Student: The target is Sesquipedalian from Anaeramoeba flamelloides: MSQQTKTKTKNETKTKEGYLFRKKVIGWKKNYFCLNGVNLTFYESRENKKLLGTIDISEAHMLPETDEKNSKHSFILTLHLPGGKSIKVSTDTQFNRDLWMKHIEENQEQTSEEN

The starting antibody Fv, with its heavy chain (HC) and light chain (LC) each numbered sequentially, is: VH: EVQLQESGPSLVKPSQTLSLTCSVTGDSKTSGAISWIRKFPGNKLEYMGYILYSGSAYYHPSLKSRISITRDTSKNQYYLQLNSVTTEDTATYYCARLDLDYWGQGTSVTVSS VL: DIVLTQSPATLSVTPGDSVSLSCRASQSVSINLHWYQQKSHESPRLLIKYASTLESGIPSRFSGSGSGTDFTLSINSVETEDFGMYFCQQSSSNPVTFGGGTKLEIK

Predicted structure:
């Protein structure tokens, strides 16, 4: 007997993954990010899935910025989390930053509809 | 399930403005983002641009002077306007989600006098 | 603009054959390379995303490989429903661009 179809539909449809540059105290580090539902998890690389952290984005407020003077990190997305915490990421193309925003927004909205 | 449907005229005269509508159902109204793509005779695909939920738009550089992409969030509709068309704008026009995973059926537009 | 060059332009095969379609990018697109199928009078259908991830609902006879500049779409044991056009698309750099396509046709 399988609950698989219903569970797959609820859990499967909202994944996004790819490389992002994560802001460190100094500089940026390229890490592999995976969004599954409201859990944004990041790893050392696609090949080396050493877990570096997991962020609950359900209540995140996103702030996009563009730094035209930095070609590698021009398109910035800051996730402001409850409790005054934040994570800052960047991409080298507006398309990739905007695609991440879209997926995060969709998963935030889907979670609200389920509650 | 996500559904996209293009609508608009099938024939436009040179120098006129092409106006197309994309109607979206089954996607989130508050987080929608839509791309416009066209396919020329001979199977060449061109990405024209996109619009985000915020209303921010990106346009292909070759079209930037004559293209406008807008939306009406209350109707979940997205609009393409291409000014000063020529016969070289004859194509099948598609709207799609930003991911390009769901596409409309396409609408054939001929620019001819 | 990143140019995607697809080869061959046309493949003529018999159902049951296995084929590979090539897409070469003019500069690295990392894993941001996607494959679409378009049959006559239909809209494009996403097959493979991010070089190698099979889209939900796509038959397992489709697979993708590659990273950087060289990418391959493979179809193991072509079926009659597989004939049509195949396009690659990159999302690494604006503007988003498509390859010129490979036509898969019955021999």

Tutor: All structures and binding outcomes here are computed predictions, not measurements.

Student: What does HC Leu52Tyr + Arg97Glu do?

Tutor: Leu52 rests against target Asp98, while Arg97 forms a salt bridge with target Glu106 but lies near target Lys14 and Lys102. The pair is predicted to boost binding and is carried forward. The pose shifts: Tyr52 lies against target Asp98, Met101 and Lys102, hydrogen-bonding to the Lys102 backbone, and Glu97 pairs with target Lys8, though it sits near Glu106. Broader packing and a better match to the lysines may both contribute.

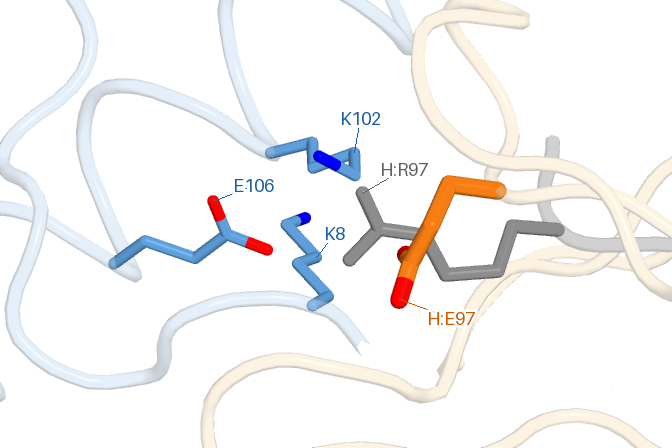
HC Arg97Glu beside target Lys8, Lys102 and Glu106, with the old side chain gray, the new one orange and target residues blue. These views use one predicted model apiece and draw its polar contacts as dashes; some don't hold up in repeat predictions, and the text doesn't count them.

Student: And LC Ser52Gln?

Tutor: Ser52 hydrogen-bonds to target Arg46. The modelled interaction gets stronger, making this the best design so far. Gln52 packs against Arg46 instead, and HC Tyr58 gains a hydrogen bond to target Gln94. The longer side chain may offer the arginine more surface.

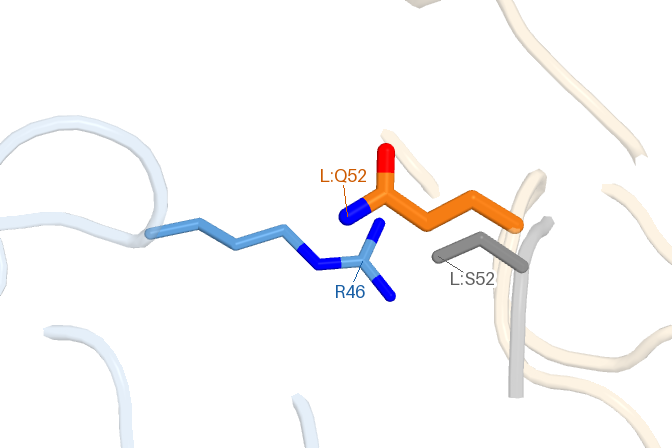
LC Ser52Gln with target Arg46.

Student: How about HC Tyr50Asp?

Tutor: Tyr50 lies against target Phe95 and Asp98 and hydrogen-bonds to the latter. Predicted affinity decreases sharply, and no reliable binding arrangement emerges. Aspartate presumably forfeits the ring's packing while putting a negative charge beside another.

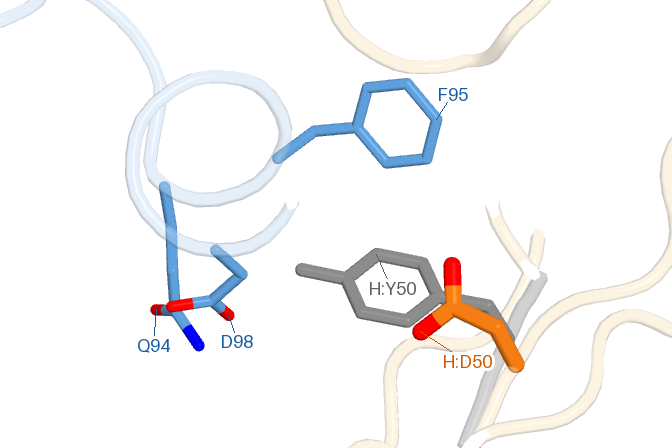
HC Tyr50Asp with target Gln94, Phe95 and Asp98.

Student: What happens with HC Tyr52Phe + LC Tyr50Trp?

Tutor: HC Tyr52 hydrogen-bonds to the backbone of target Asp98 and Lys102. LC Tyr50 hydrogen-bonds to target Lys16, touches Glu17, and bonds to Arg46 through its backbone. This mutant is predicted to bind worse. Both new rings still pack on the target, but the side-chain hydrogen bonds vanish. The missing hydroxyls probably matter, though I cannot divide the cost between them.

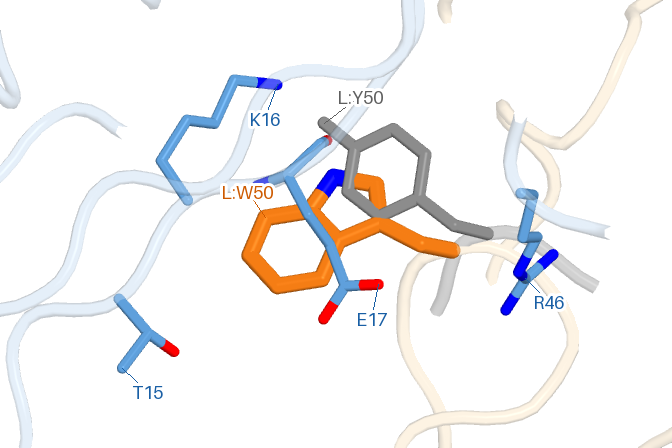
LC Tyr50Trp with target Thr15, Lys16, Glu17 and Arg46.

Student: What about LC Ser93Arg?

Tutor: Ser93 only grazes target Thr93. The mutation is predicted to diminish binding. Arginine makes no more contact than serine, and HC Tyr58 loses its hold on target Gln94, but the local contacts offer no clear explanation.

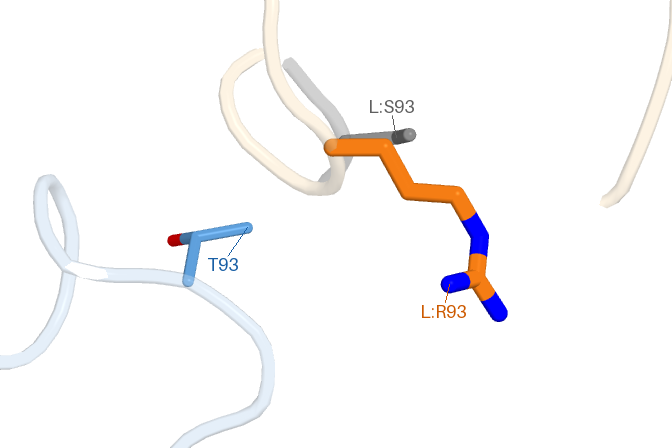
LC Ser93Arg with target Thr93.

Student: And HC Asp99Asn?

Tutor: Asp99 forms salt bridges with target Lys14 and Lys102, touches Leu99 and hydrogen-bonds to His103. The modelled interaction gets much weaker. Asparagine keeps the Leu99 and His103 contacts but loses both salt bridges. Since the shape hardly changes, the negative charge looks essential.

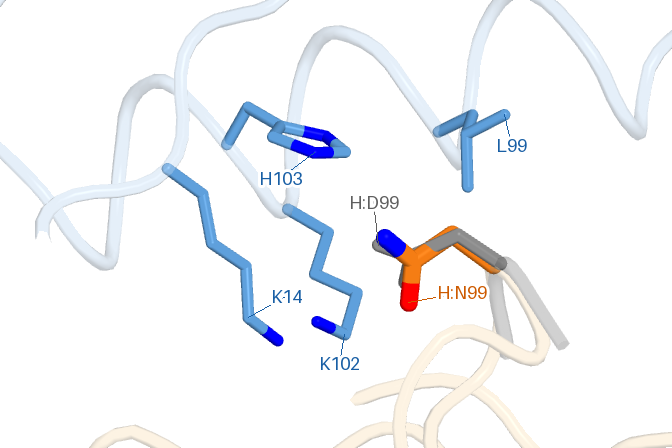
HC Asp99Asn with target Lys14, Leu99, Lys102 and His103.

Student: How does HC Asp101Ser + LC Ser91Arg fare?

Tutor: HC Asp101 pairs with target Lys14, and the backbone of LC Ser91 hydrogen-bonds to target Asn96. Predicted affinity stays about level, so the pair is not kept. Ser101 has no lasting contact, while Arg91 keeps the backbone bond and packs against target Phe95 and Leu99, near the like-charged Lys16. Gains and losses may cancel.

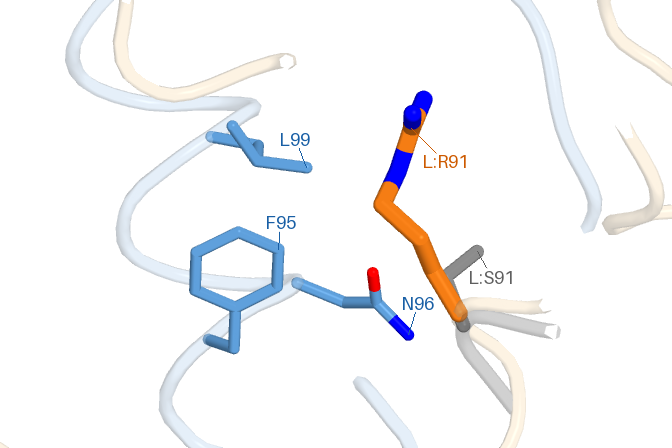
LC Ser91Arg with target Phe95, Asn96 and Leu99.

Student: What does HC Tyr53Gln do?

Tutor: Tyr53 lies along target Lys102 and Glu105 and hydrogen-bonds to Glu106. Predicted binding is essentially unchanged, and the tyrosine stays. Glutamine merely brushes Lys102 and Glu105, suggesting that the ring's contacts add little.

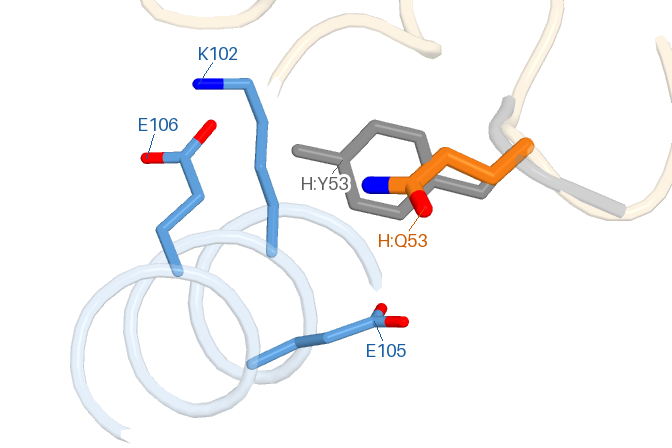
HC Tyr53Gln with target Lys102, Glu105 and Glu106.

Student: And HC Tyr52Leu, restoring the original residue?

Tutor: Tyr52 packs against target Asp98 and bonds to the backbone there and at Lys102. The mutant is predicted to bind far worse. Leucine keeps only the Asp98 packing, and HC Tyr53 and Tyr58 lose hydrogen bonds too. This isolates the value of Tyr52, whose reach and hydroxyl probably anchor the loop to the target's helix.

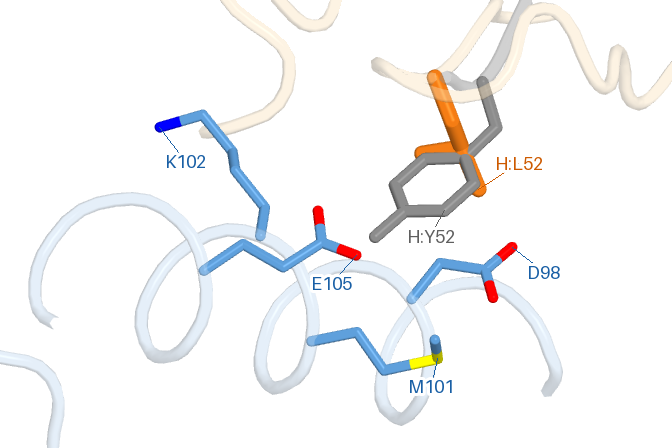
HC Tyr52Leu with target Asp98, Met101, Lys102 and Glu105.

Student: What about HC Tyr53Asp?

Tutor: This replaces the same ring that meets target Lys102, Glu105 and Glu106. The modelled interaction holds roughly steady, and the mutation is not adopted. Asp53 makes no persistent contact, while HC Tyr52 picks up contacts with target Lys102 and Glu105. As with glutamine, the position seems tolerant.

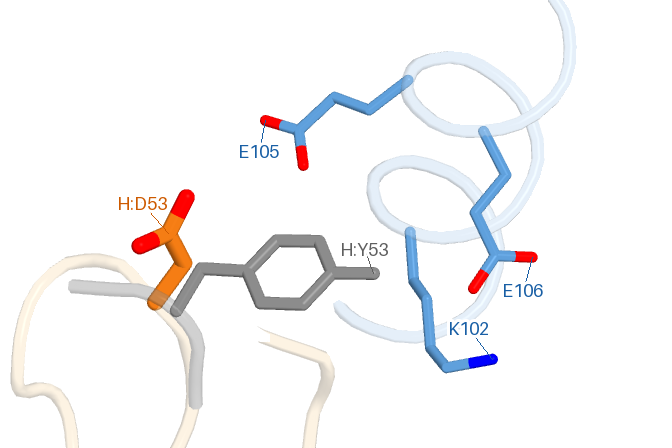
HC Tyr53Asp with target Lys102, Glu105 and Glu106.

Student: How about LC Ile31Arg?

Tutor: Ile31 nestles against target Tyr19, Tyr32 and Arg46. The mutation is predicted to diminish binding severely, leaving no trustworthy model of the complex. A long, positive side chain probably fits this aromatic patch poorly and repels Arg46.

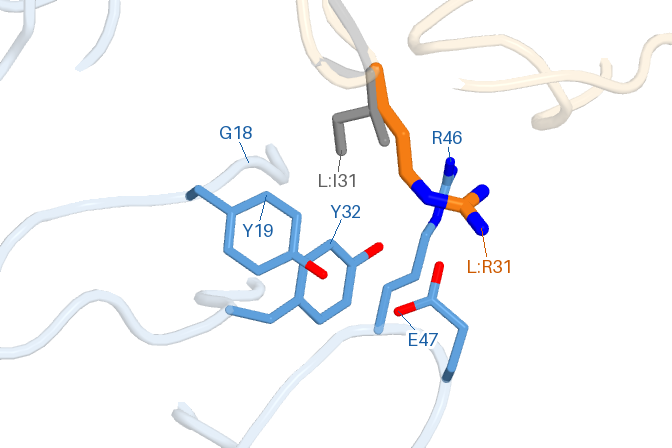
LC Ile31Arg, laid onto the earlier design's pose, with target Tyr19, Tyr32 and Arg46.

Student: What happens with HC Tyr102Leu + LC Glu55Thr?

Tutor: HC Tyr102 covers target Lys6, Thr7 and Lys8, whereas LC Glu55 has no stable target contact. Predicted affinity decreases. Leu102 reaches only Lys6, and Thr55 stays unengaged. The smaller packing surface is a plausible cause, but removing the glutamate's charge could also contribute.

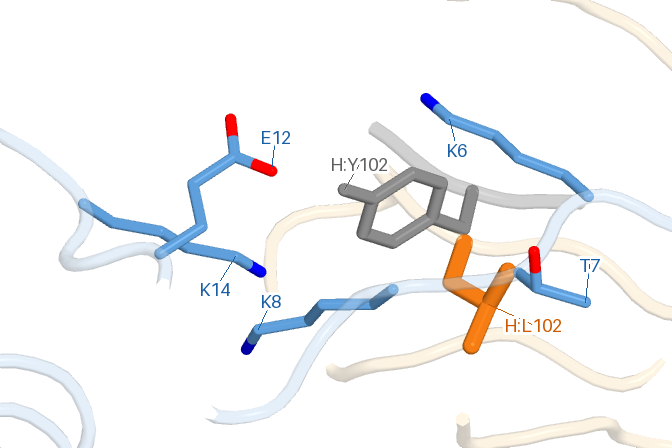
HC Tyr102Leu with target Lys6, Thr7 and Lys8.

Student: And HC Tyr50Arg?

Tutor: Tyr50 is the ring against target Phe95, with a hydrogen bond to Asp98. The mutant is predicted to bind much worse, with no dependable placement on the target. Arginine could in principle pair with Asp98, yet it fares poorly just as aspartate does, so the site likely depends on tyrosine's ring and hydroxyl.

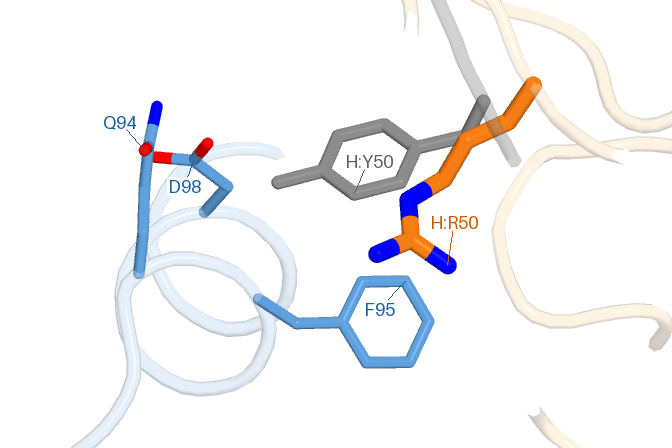
HC Tyr50Arg with target Gln94, Phe95 and Asp98.

Student: What does LC Val96Ile do?

Tutor: Val96 touches target Phe95. Predicted affinity increases, and this becomes the best design so far. Isoleucine meets the same ring, and its extra carbon may fill the nonpolar space more snugly.

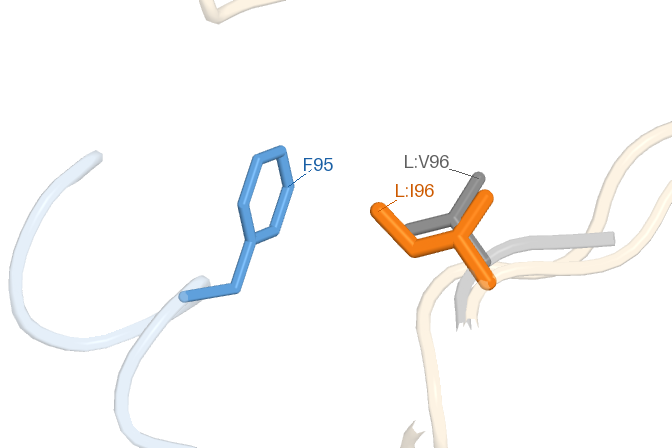
LC Val96Ile with target Phe95.

Student: How about HC Tyr102Trp + LC Ser92Asn?

Tutor: HC Tyr102 now rests on target Lys6 and Lys8, and LC Ser92 skims target Asp92 and Thr93. Predicted binding hardly moves, so neither is kept. Trp102 adds contact with target Thr7, while Asn92 remains peripheral. Another large aromatic seems acceptable at HC position 102.

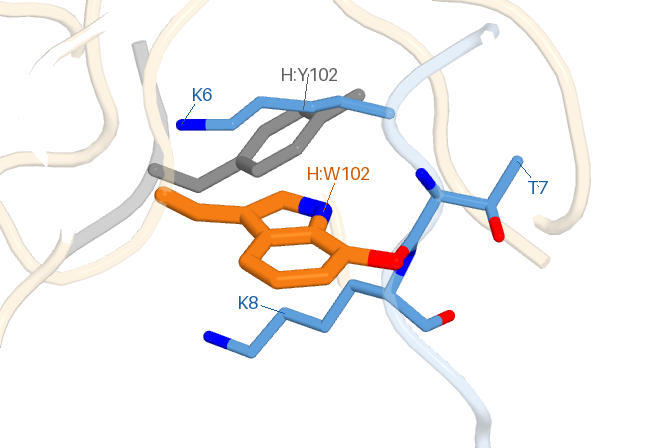
HC Tyr102Trp with target Lys6, Thr7 and Lys8.

Student: And HC Tyr58Leu + Asp101Gln?

Tutor: Tyr58 packs against and hydrogen-bonds to target Gln94, and Asp101 now pairs with target Lys8. The modelled interaction gets weaker. Leu58 retains only the packing, and Gln101 trades the salt bridge for a hydrogen bond to target Lys14. Either loss could be responsible, although the earlier mutant containing Asp101Ser held level.

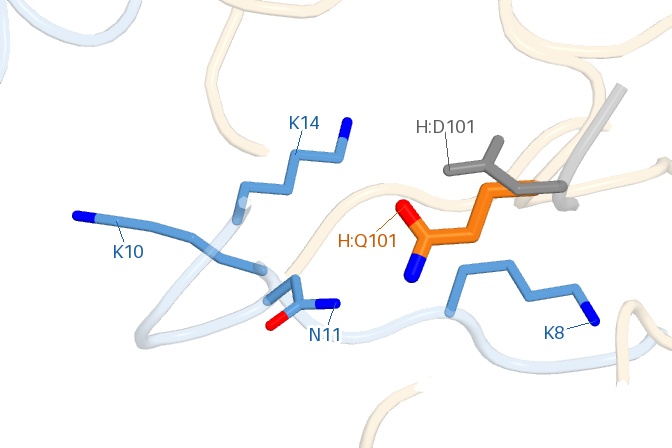
HC Asp101Gln with target Lys8 and Lys14.

Student: Which design comes out best overall?

Tutor: The one carrying HC Leu52Tyr + Arg97Glu and LC Ser52Gln + Val96Ile, which is predicted to bind far better than the start, with a confidently modelled interface: VH: EVQLQESGPSLVKPSQTLSLTCSVTGDSKTSGAISWIRKFPGNKLEYMGYIYYSGSAYYHPSLKSRISITRDTSKNQYYLQLNSVTTEDTATYYCAELDLDYWGQGTSVTVSS VL: DIVLTQSPATLSVTPGDSVSLSCRASQSVSINLHWYQQKSHESPRLLIKYAQTLESGIPSRFSGSGSGTDFTLSINSVETEDFGMYFCQQSSSNPITFGGGTKLEIK

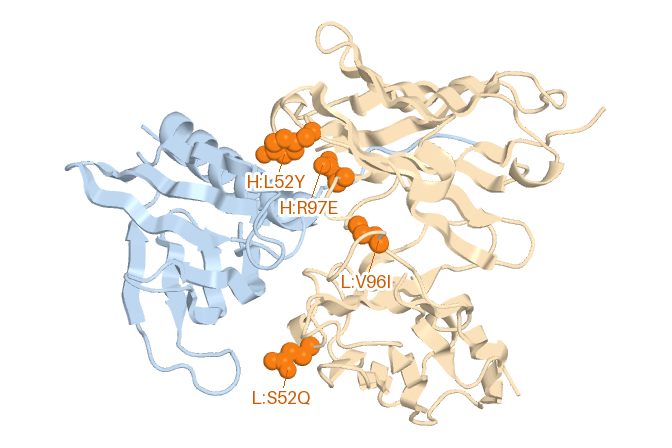
The whole final complex, with the target pale blue, the binder pale orange and side chains that differ from the start as orange spheres.

Student: So what does this target want from a binder?

Tutor: The predictions favor a close grip on the target helix running from Gln94 to Glu106. Tyrosines at HC 50 and 52 supply both packing and hydrogen bonds, HC Leu98 and LC Ile96 surround target Phe95, and HC Asp99 provides a negative charge for target Lys102. HC Glu97 also suits the nearby lysines, though it is never tested alone.

Beyond that helix, they favor nonpolar LC Ile31 against target Tyr19 and Tyr32, and LC Gln52 against target Arg46. Paired mutations suggest, less firmly, keeping LC Tyr50, HC Tyr58 and an aromatic at HC 102, while HC 53 tolerates change. They argue against charged replacements for HC Tyr50, leucine at HC 52, neutralizing HC Asp99, and arginine at LC 31 or 93.